# Design review: a minibinder against Corynebacterium S-ribosylhomocysteine lyase

The target was S-ribosylhomocysteine lyase from Corynebacterium.

Target sequence: MTENKINVKSFELDHRLVDAPYIRVADRTDLGGGVEIIKYDLRFCQPNKAHLGTEALHSVEHMMANFMRNYTDKLIGFAPMGCRTGFYAITNGMEQDELLRAVEGALNDVLNATEVPAANEVQCGWGAHHSLEGAQEAARDFLAAKDEWLTVMA

Starting binder sequence: SSEAAKKAEKAEDEKSVQSVLRKLFGNPGMIVNGKIVSKIADLLMEYKAEHPEEWAALSDDERDEVILEQIEKYFANN

The predicted pose of the binder on its target:
């Protein structure tokens, strides 16, 4: 057997060939018993060209992790990418159309929010490191491209 | 009080559930859905109430396996 390498799904994407912003299925993991974990790549910025500022990234993470729960019970978690070009939504079998509606709803809630949830020293490791305005700018830009969300490749 | 003790137990079990979920998905920076964590922690508390001596004897790794079983049970029904 010549193939035994750990397969990291994010390394299989050629980031030079995508056209951000987009939403795509990054990975599907079968846990058995009819349980499937679907991980979505929400790519805000063109890889190798731009990234979110760290305060905006942190605030989008907090806001989306909180607000998406109003639209679905299937969100397991929400995480930033290390490169700061987007986020992962980790879901309990959430199908694409439900994911799109939840993302749109939650991003509109970001635009209408007056504060970042859990932006304090008790609930956050760096409670002062947030930007509501930065998060709202990111949300506005991503929503403006809504009609192209499913167009992943350039 | 007994209510305070159960609340403290629930909070500790929620932390354990979060830790296992982050390990499972390989993402230590993930903000985990608190509604899911709370429900899975309830399942863990039920397991511990039904198997108190077994739970007490488990190693940390064995406890993580029990927690993973509760996570899988939750996902299978939700």
């Amino acid at each position: 057997m010549t193939e035994n390498k750990i397969n990291v799904k994010s390394f299989e994407l050629d980031h030079r060939l995508v056209d951000a912003p987009y939403i795509r299925v990054a990975d599907r993991t079968d846990l058995g018993g009819g349980v499937e974990i679907i991980k979505y790549d929400l790519r805000f910025c063109q890889p190798n060209k731009a990234h979110l500022g760290t305060e905006a990234l942190h605030s989008v993470e907090h806001m989306m992790a909180n607000f998406m729960r109003n639209y679905t019970d299937k969100l397991i978690g929400f995480a930033p990418m290390g490169c700061r070009t987007g986020f992962y939504a980790i879901t309990n079998g959430m199908e694409q159309d439900e994911l799109l509606r939840a993302v749109e709803g939650a991003l509109n809630d970001v635009l209408n929010a007056t504060e970042v949830p859990a932006a304090n020293e008790v609930q956050c490791g760096w409670g002062a490191h947030h930007s509501l305005e930065g998060a709202q700018e990111a949300a506005r830009d991503f929503l403006a491209a809504k009609d192209e969300w499913l167009t992943v490749m350039a | 009080s007994s209510e305070a003790a159960k609340k403290a137990e629930k909070a500790e079990d929620e932390k354990s559930v979060q830790s296992v979920l982050r390990k499972l998905f390989g993402n230590p920076g993930m903000i985990v859905n608190g509604k899911i964590v709370s429900k899975i922690a309830d399942l863990l508390m039920e397991y511990k109430a039904e198997h108190p001596e077994e739970w007490a004897a488990l190693s940390d790794d064995e406890r993580d396996e029990v927690i993973l079983e509760q996570i899988e049970k939750y996902f299978a029904n939700n």

Every structure and binding outcome described here was predicted by computation, and none was measured.

## Step 1: I31F and F75Q

Together, I31F and F75Q were expected to weaken the complex relative to the starting design, the first reference. In the binder's loop, Ile31 had lain against target Glu61, His62 and Ala65, with a backbone hydrogen bond to Phe78. Binder Phe75, in helix 4, had covered target Val35, Ile37, Ile76 and Asn92. The variant could not be placed reliably and was dropped; either added bulk or added polarity may have been responsible.

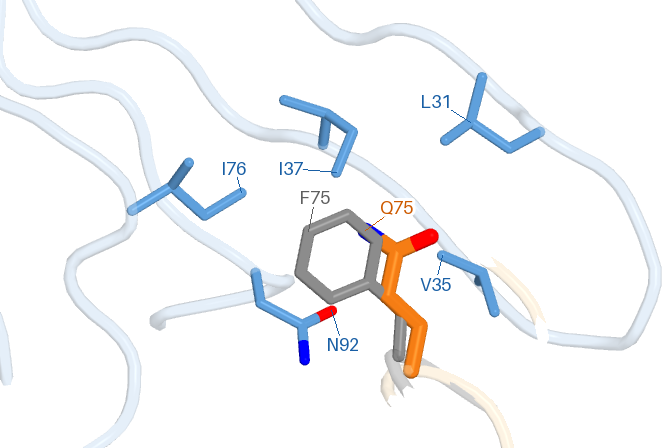
F75Q overlaid on the earlier pose, with the old side chain gray, the new one orange, and target Leu31, Val35, Ile37, Ile76 and Asn92 blue. The close-ups each come from a single predicted structure, whose polar contacts are dashed; the text counts only contacts that most of the models share.

## Step 2: N33Y and F75Y

Against the reference, the N33Y and F75Y variant lost on predicted affinity. The binder's loop residue Asn33 had contacted target Arg69 and Ile76 and hydrogen-bonded to the target backbone at Leu75 and Ile76. Tyrosine may have been too large there, but with no dependable pose, its effect could not be separated from that of the new hydroxyl at binder position 75. Neither substitution was kept.

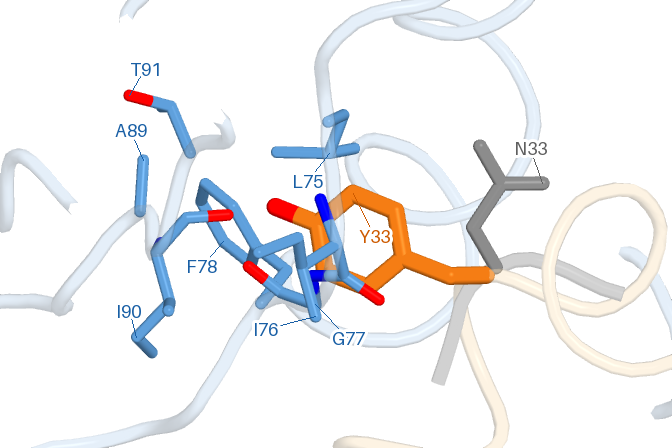
N33Y overlaid on the earlier pose, near target residues including Leu75, Ile76, Gly77 and Phe78.

## Step 3: G34P and F75L

When G34P and F75L were applied, modelled binding strengthened greatly, and the variant became the reference. In binder helix 2, Gly34 had only grazed target Arg69, whereas Pro34 rested against it. Binder Leu75 gave up target Ile37, kept Val35, Ile76 and Asn92, and gained a backbone hydrogen bond to Asn92. Proline may also have stiffened the backbone beside the binding loop, although neither substitution could be credited alone.

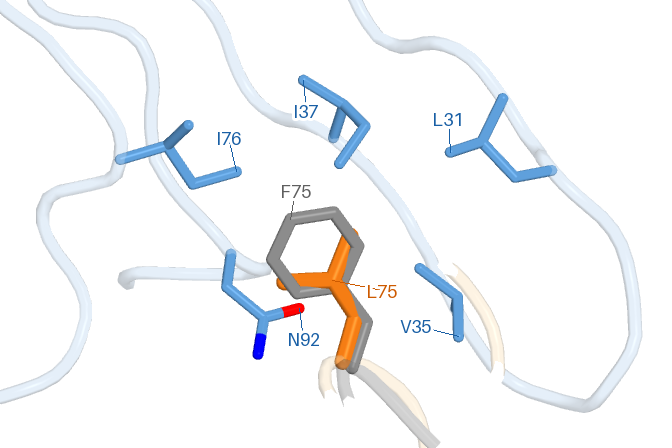
F75L beside target Leu31, Val35, Ile37, Ile76 and Asn92.

## Step 4: K35L

With K35L, the binder was predicted to bind far less avidly. Lys35, in binder helix 2, had formed a salt bridge with target Asp73, while leucine found no lasting partner. The pose shifted, and binder Asn33 lost its packing against target Ile76. The charge pair probably helped orient the binder, and lysine was retained.

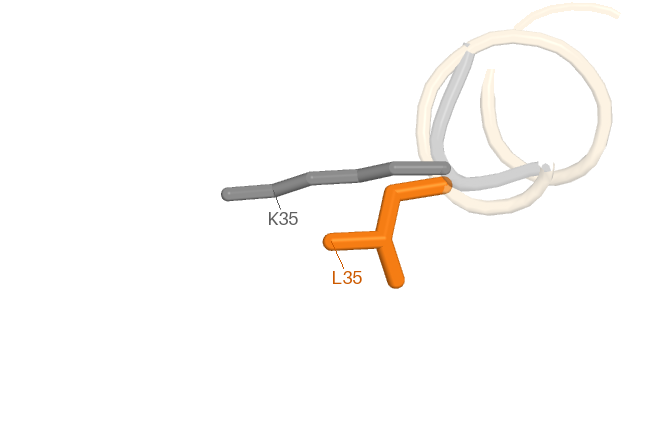
K35L with the old binder overlaid on the new pose and no target residue near enough to draw.

## Step 5: N33W

The N33W variant was computed to bind far less avidly than the reference and was set aside. No trustworthy pose emerged. This single substitution suggested that binder Asn33 mattered in itself: a small amide can approach the target backbone and hydrogen-bond to it where a bulky indole probably cannot fit.

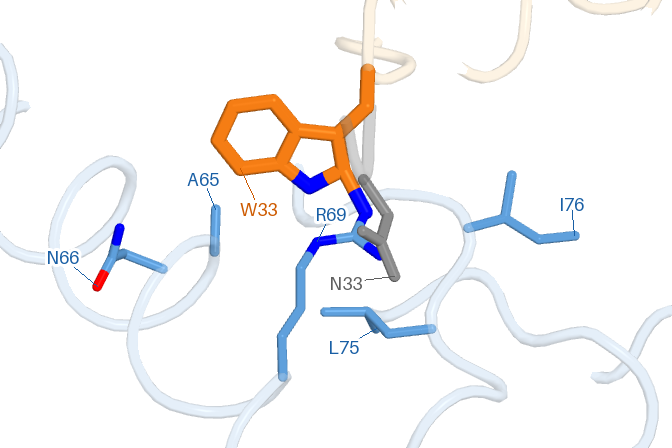
N33W beside target Ala65, Asn66, Arg69, Leu75 and Ile76.

## Step 6: L21I and E72V

Applied together, L21I and E72V were predicted to benefit binding, and both were carried forward. Binder position 21, in helix 1, skimmed target Ile76 before and after. In binder helix 4, Glu72 had scarcely reached target Leu31 and Val35, whereas Val72 settled against Leu31. Replacing a charge beside nonpolar side chains was a plausible explanation, though it was not tested alone.

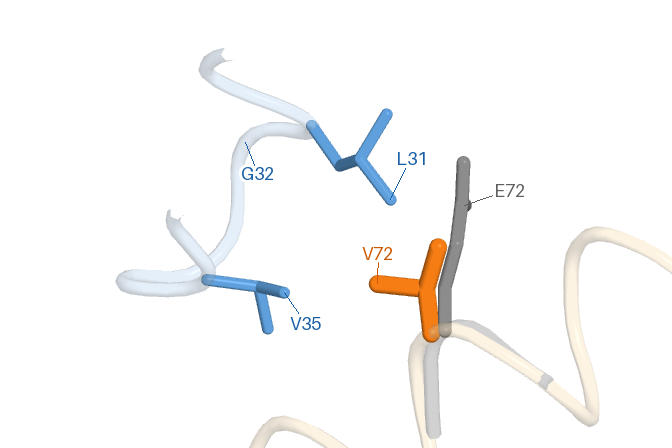
E72V beside target Leu31, Gly32 and Val35.

## Step 7: N27L

N27L was expected to strengthen the complex, and it entered the reference. In the binder's loop, Asn27 had contacted only target Ala79; Leu27 kept that contact and also reached Tyr88 and Ile90. A branched hydrocarbon probably suited this largely nonpolar patch of the target's strands better than an amide did.

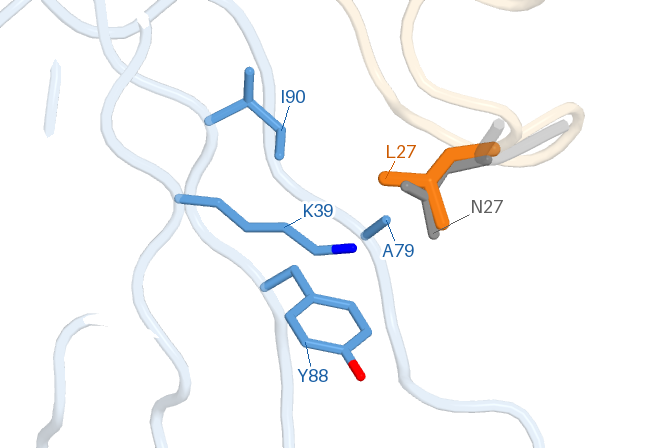
N27L beside target Lys39, Ala79, Tyr88 and Ile90.

## Step 8: E50N

Against the reference, the E50N variant roughly tied on predicted affinity. Neither side chain at this position in binder helix 2 engaged the target consistently, so the charge appeared to matter little. The reference kept Glu50.

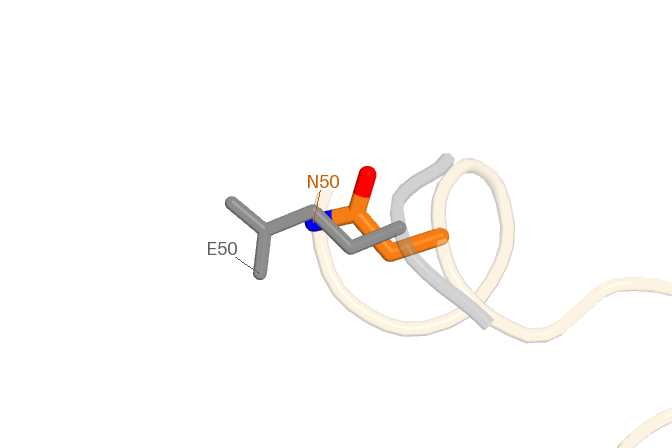
E50N, with no target residue close enough to show.

## Step 9: M30L and L75F

When M30L and L75F were applied, modelled binding weakened sharply, and both were discarded. The binder's loop residue Met30 had stretched across target Gly77, Phe78, Ala79 and Ile90, but Leu30 reached only Gly77. Binder Phe75 regained target Ile37. Elsewhere, binder Leu27 lost target Ala79, binder Val72 lost target Leu31, and binder Ile31 lost its backbone hydrogen bond to target Phe78. Methionine's flexible reach may have helped seat the loop, although the larger ring at position 75 could also have disturbed the fit.

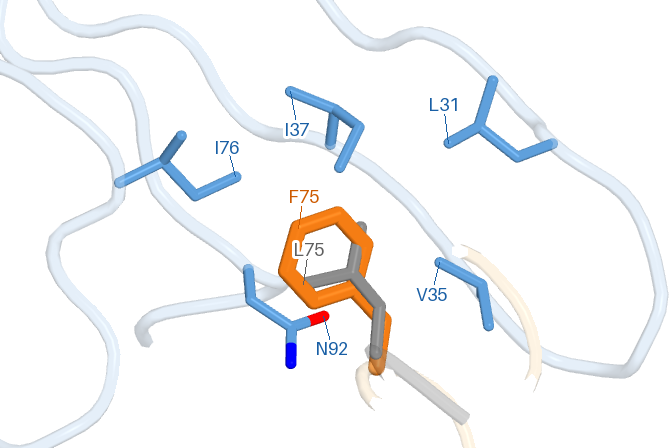
L75F beside target Leu31, Val35, Ile37, Ile76 and Asn92.

## Step 10: L24V and I31V

With L24V and I31V, the binder was expected to bind much less avidly, so the reference stood. Leu24, in binder helix 1, had leaned on target Leu31, a contact valine did not sustain. Binder Val31 kept target Glu61, Ala65 and the backbone bond to Phe78 but lost His62. Both substitutions stayed hydrophobic, which pointed to shorter reach as the likely cost.

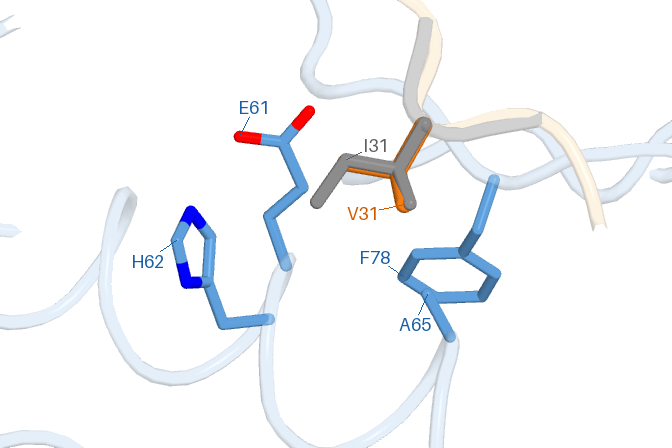
I31V beside target Glu61, His62, Ala65 and Phe78.

## Step 11: F25T and I31A

The F25T and I31A variant was predicted to bind far less avidly than the reference and was dropped. Phe25, in binder helix 1, had covered target Ile37, Ile76 and Ile90; in a shifted pose, Thr25 met Val35 and Asn92 instead. Binder Ala31 held no stable contact, and binder Leu27 and Met30 lost target Ala79 and Phe78, respectively. Removing so much hydrophobic bulk probably left the binder poorly anchored.

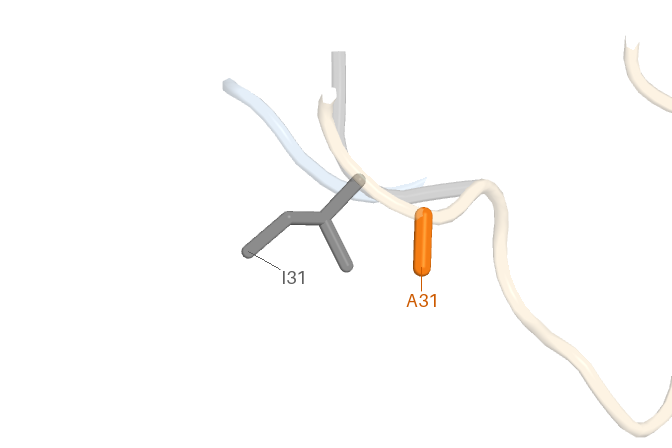
I31A with the old binder overlaid on the new pose and no target residue within drawing distance.

## Step 12: I31Q and A76M

Applied to this binder, I31Q and A76M were predicted to be detrimental, and neither was kept. Binder Gln31 preserved the backbone bond and the contacts with target Glu61 and Ala65 but, like valine, missed His62. In binder helix 4, Met76 pressed against target Gly33 and Val35, which alanine had only brushed, while binder Val72 lost target Leu31. The added packing apparently did not offset the losses.

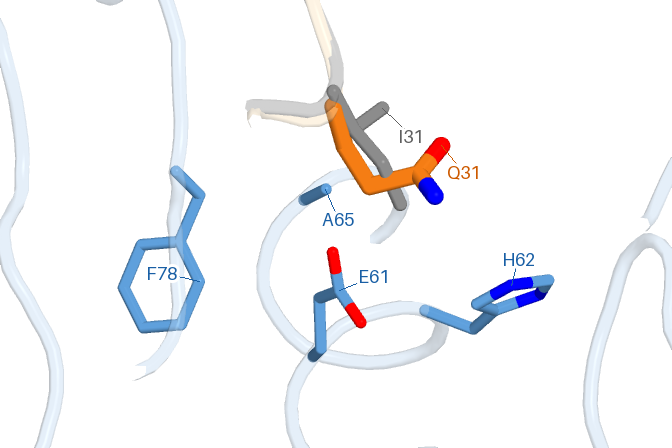
I31Q beside target Glu61, His62, Ala65 and Phe78.

## Step 13: I31N and L75S

I31N and L75S were expected to weaken the complex severely, leaving the reference in place. Small polar residues replaced binder Ile31, which had faced the target helix, and binder Leu75, which had faced its strands. Lost hydrophobic packing was a reasonable inference, but the pose was too uncertain to reveal new contacts.

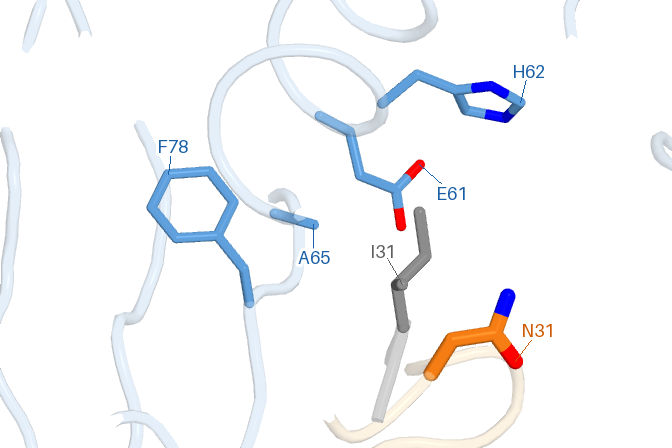
I31N overlaid on the earlier pose, beside target Glu61, His62, Ala65 and Phe78.

## Step 14: I31R and I36V

Against the reference, the I31R and I36V variant lost heavily on predicted affinity and was rejected. Binder Arg31 kept isoleucine's contacts and added a hydrogen bond to target His62. In binder helix 2, Ile36 had sat against target Ile76, whereas Val36 merely grazed target Leu75. The contacts at position 31 did not explain the result; the lost Ile76 packing or the cost of partly burying a charge might have.

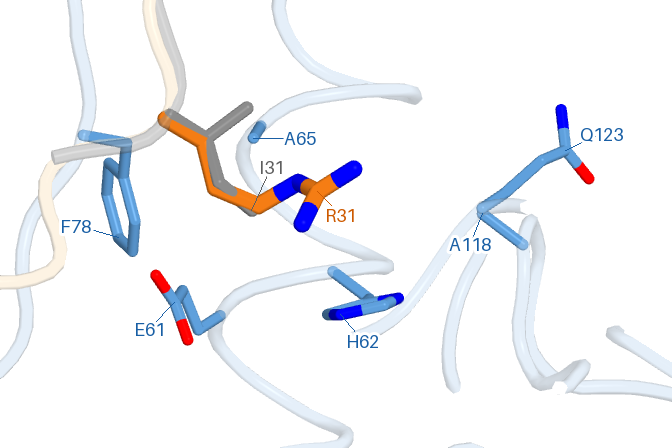
I31R beside target Glu61, His62, Ala65, Phe78, Ala118 and Gln123.

## Step 15: I31A and L75F

When I31A and L75F were applied, modelled binding weakened greatly, and the reference was retained. Binder Ala31 lost the target helix and its backbone bond, only brushing target Ile76, Gly77 and Phe78. Binder Phe75 again added target Ile37. As in step 11, binder Leu27 and Met30 lost target Ala79 and Phe78, suggesting that Ile31 helped hold the rest of the loop in place.

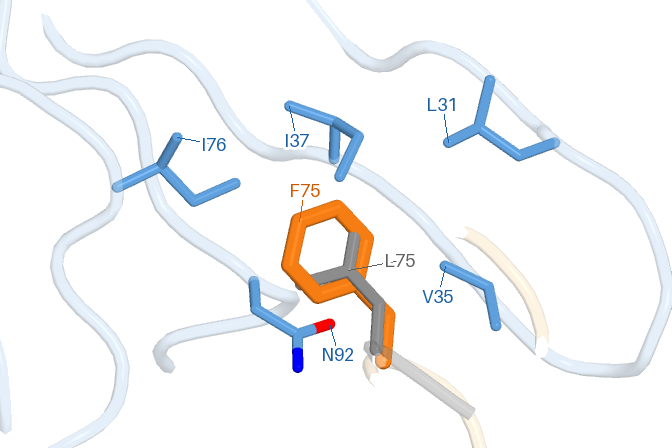
L75F among target Leu31, Val35, Ile37, Ile76 and Asn92.

## Step 16: K7A

With K7A, the binder was expected to bind much as before. Position 7, in binder helix 1, made no persistent target contact as lysine or alanine, consistent with that outcome. The substitution was not adopted.

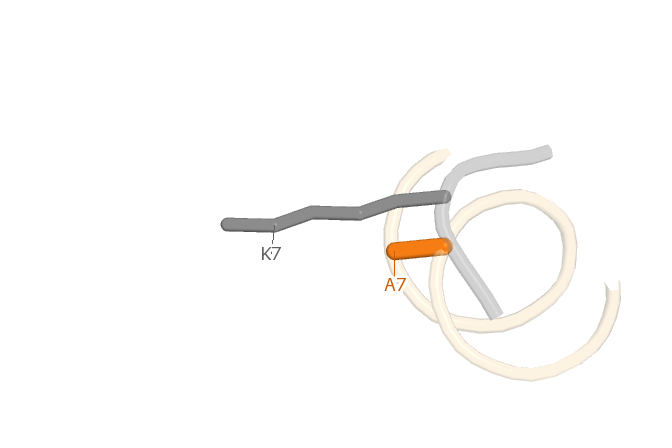
K7A, with no target residue near enough to appear.

## Step 17: M30E and N33R

The M30E and N33R variant was computed to bind far less avidly than the reference and was discarded. It had no reliable placement on the target. Binder Glu30 would have brought a charge to the nonpolar surface that methionine covered, and binder Arg33 a long cation near target Arg69. Either could have unseated the loop.

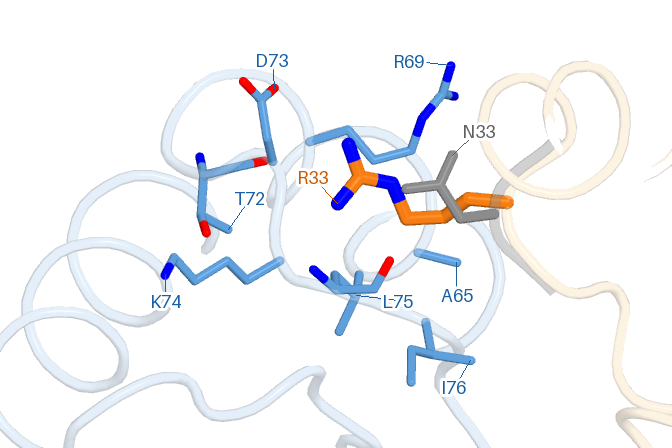
N33R overlaid on the earlier pose, near target residues including Arg69, Asp73, Leu75 and Ile76.

## The best design and what the target favored

The best design was the reference established in step 7. It carried L21I, N27L, G34P, E72V and F75L, had a confidently modelled interface, and was predicted to bind far better than the starting design.

Final binder sequence: SSEAAKKAEKAEDEKSVQSVIRKLFGLPGMIVNPKIVSKIADLLMEYKAEHPEEWAALSDDERDEVILEQIVKYLANN

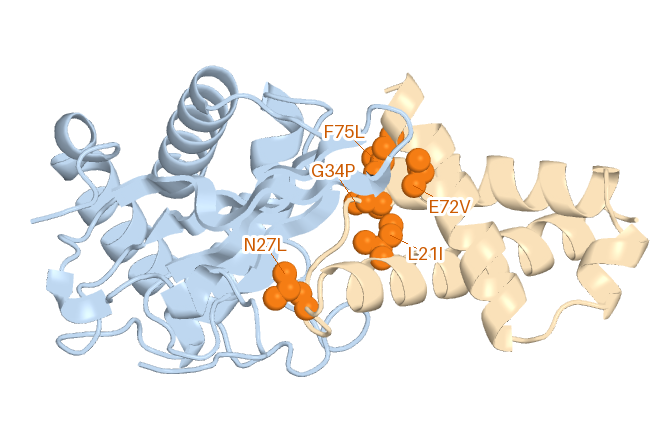
The whole final complex, with the target pale blue, the binder pale orange, and side chains that differ from the start as orange spheres.

The predictions favored a binder loop that combined hydrophobic packing with backbone hydrogen bonds. Leu27 and flexible Met30 covered the target strands around Ala79 and Ile90. Binder Ile31 met the target helix at Glu61, His62 and Ala65 while bonding to Phe78, and compact, polar Asn33 bonded to the target backbone at Leu75 and Ile76.

Around the loop, they favored nonpolar binder side chains of sufficient reach: Phe25 and Ile36 against target Ile76, Leu24 and Val72 against target Leu31, and Leu75 against target Val35, Ile76 and Asn92. Binder Pro34 lay against target Arg69. Binder Lys35 was preferred to leucine, although its earlier salt bridge was not among the final model's contacts.

The predictions disfavored variants that shortened the hydrophobic anchors, made them polar or charged, or put a bulky residue at binder position 33. Every variant replacing binder Met30 or Ile31 fared worse, though always alongside another substitution, so those preferences remained inferences. Removing charges away from the interface, at binder positions 7 and 50, made little predicted difference.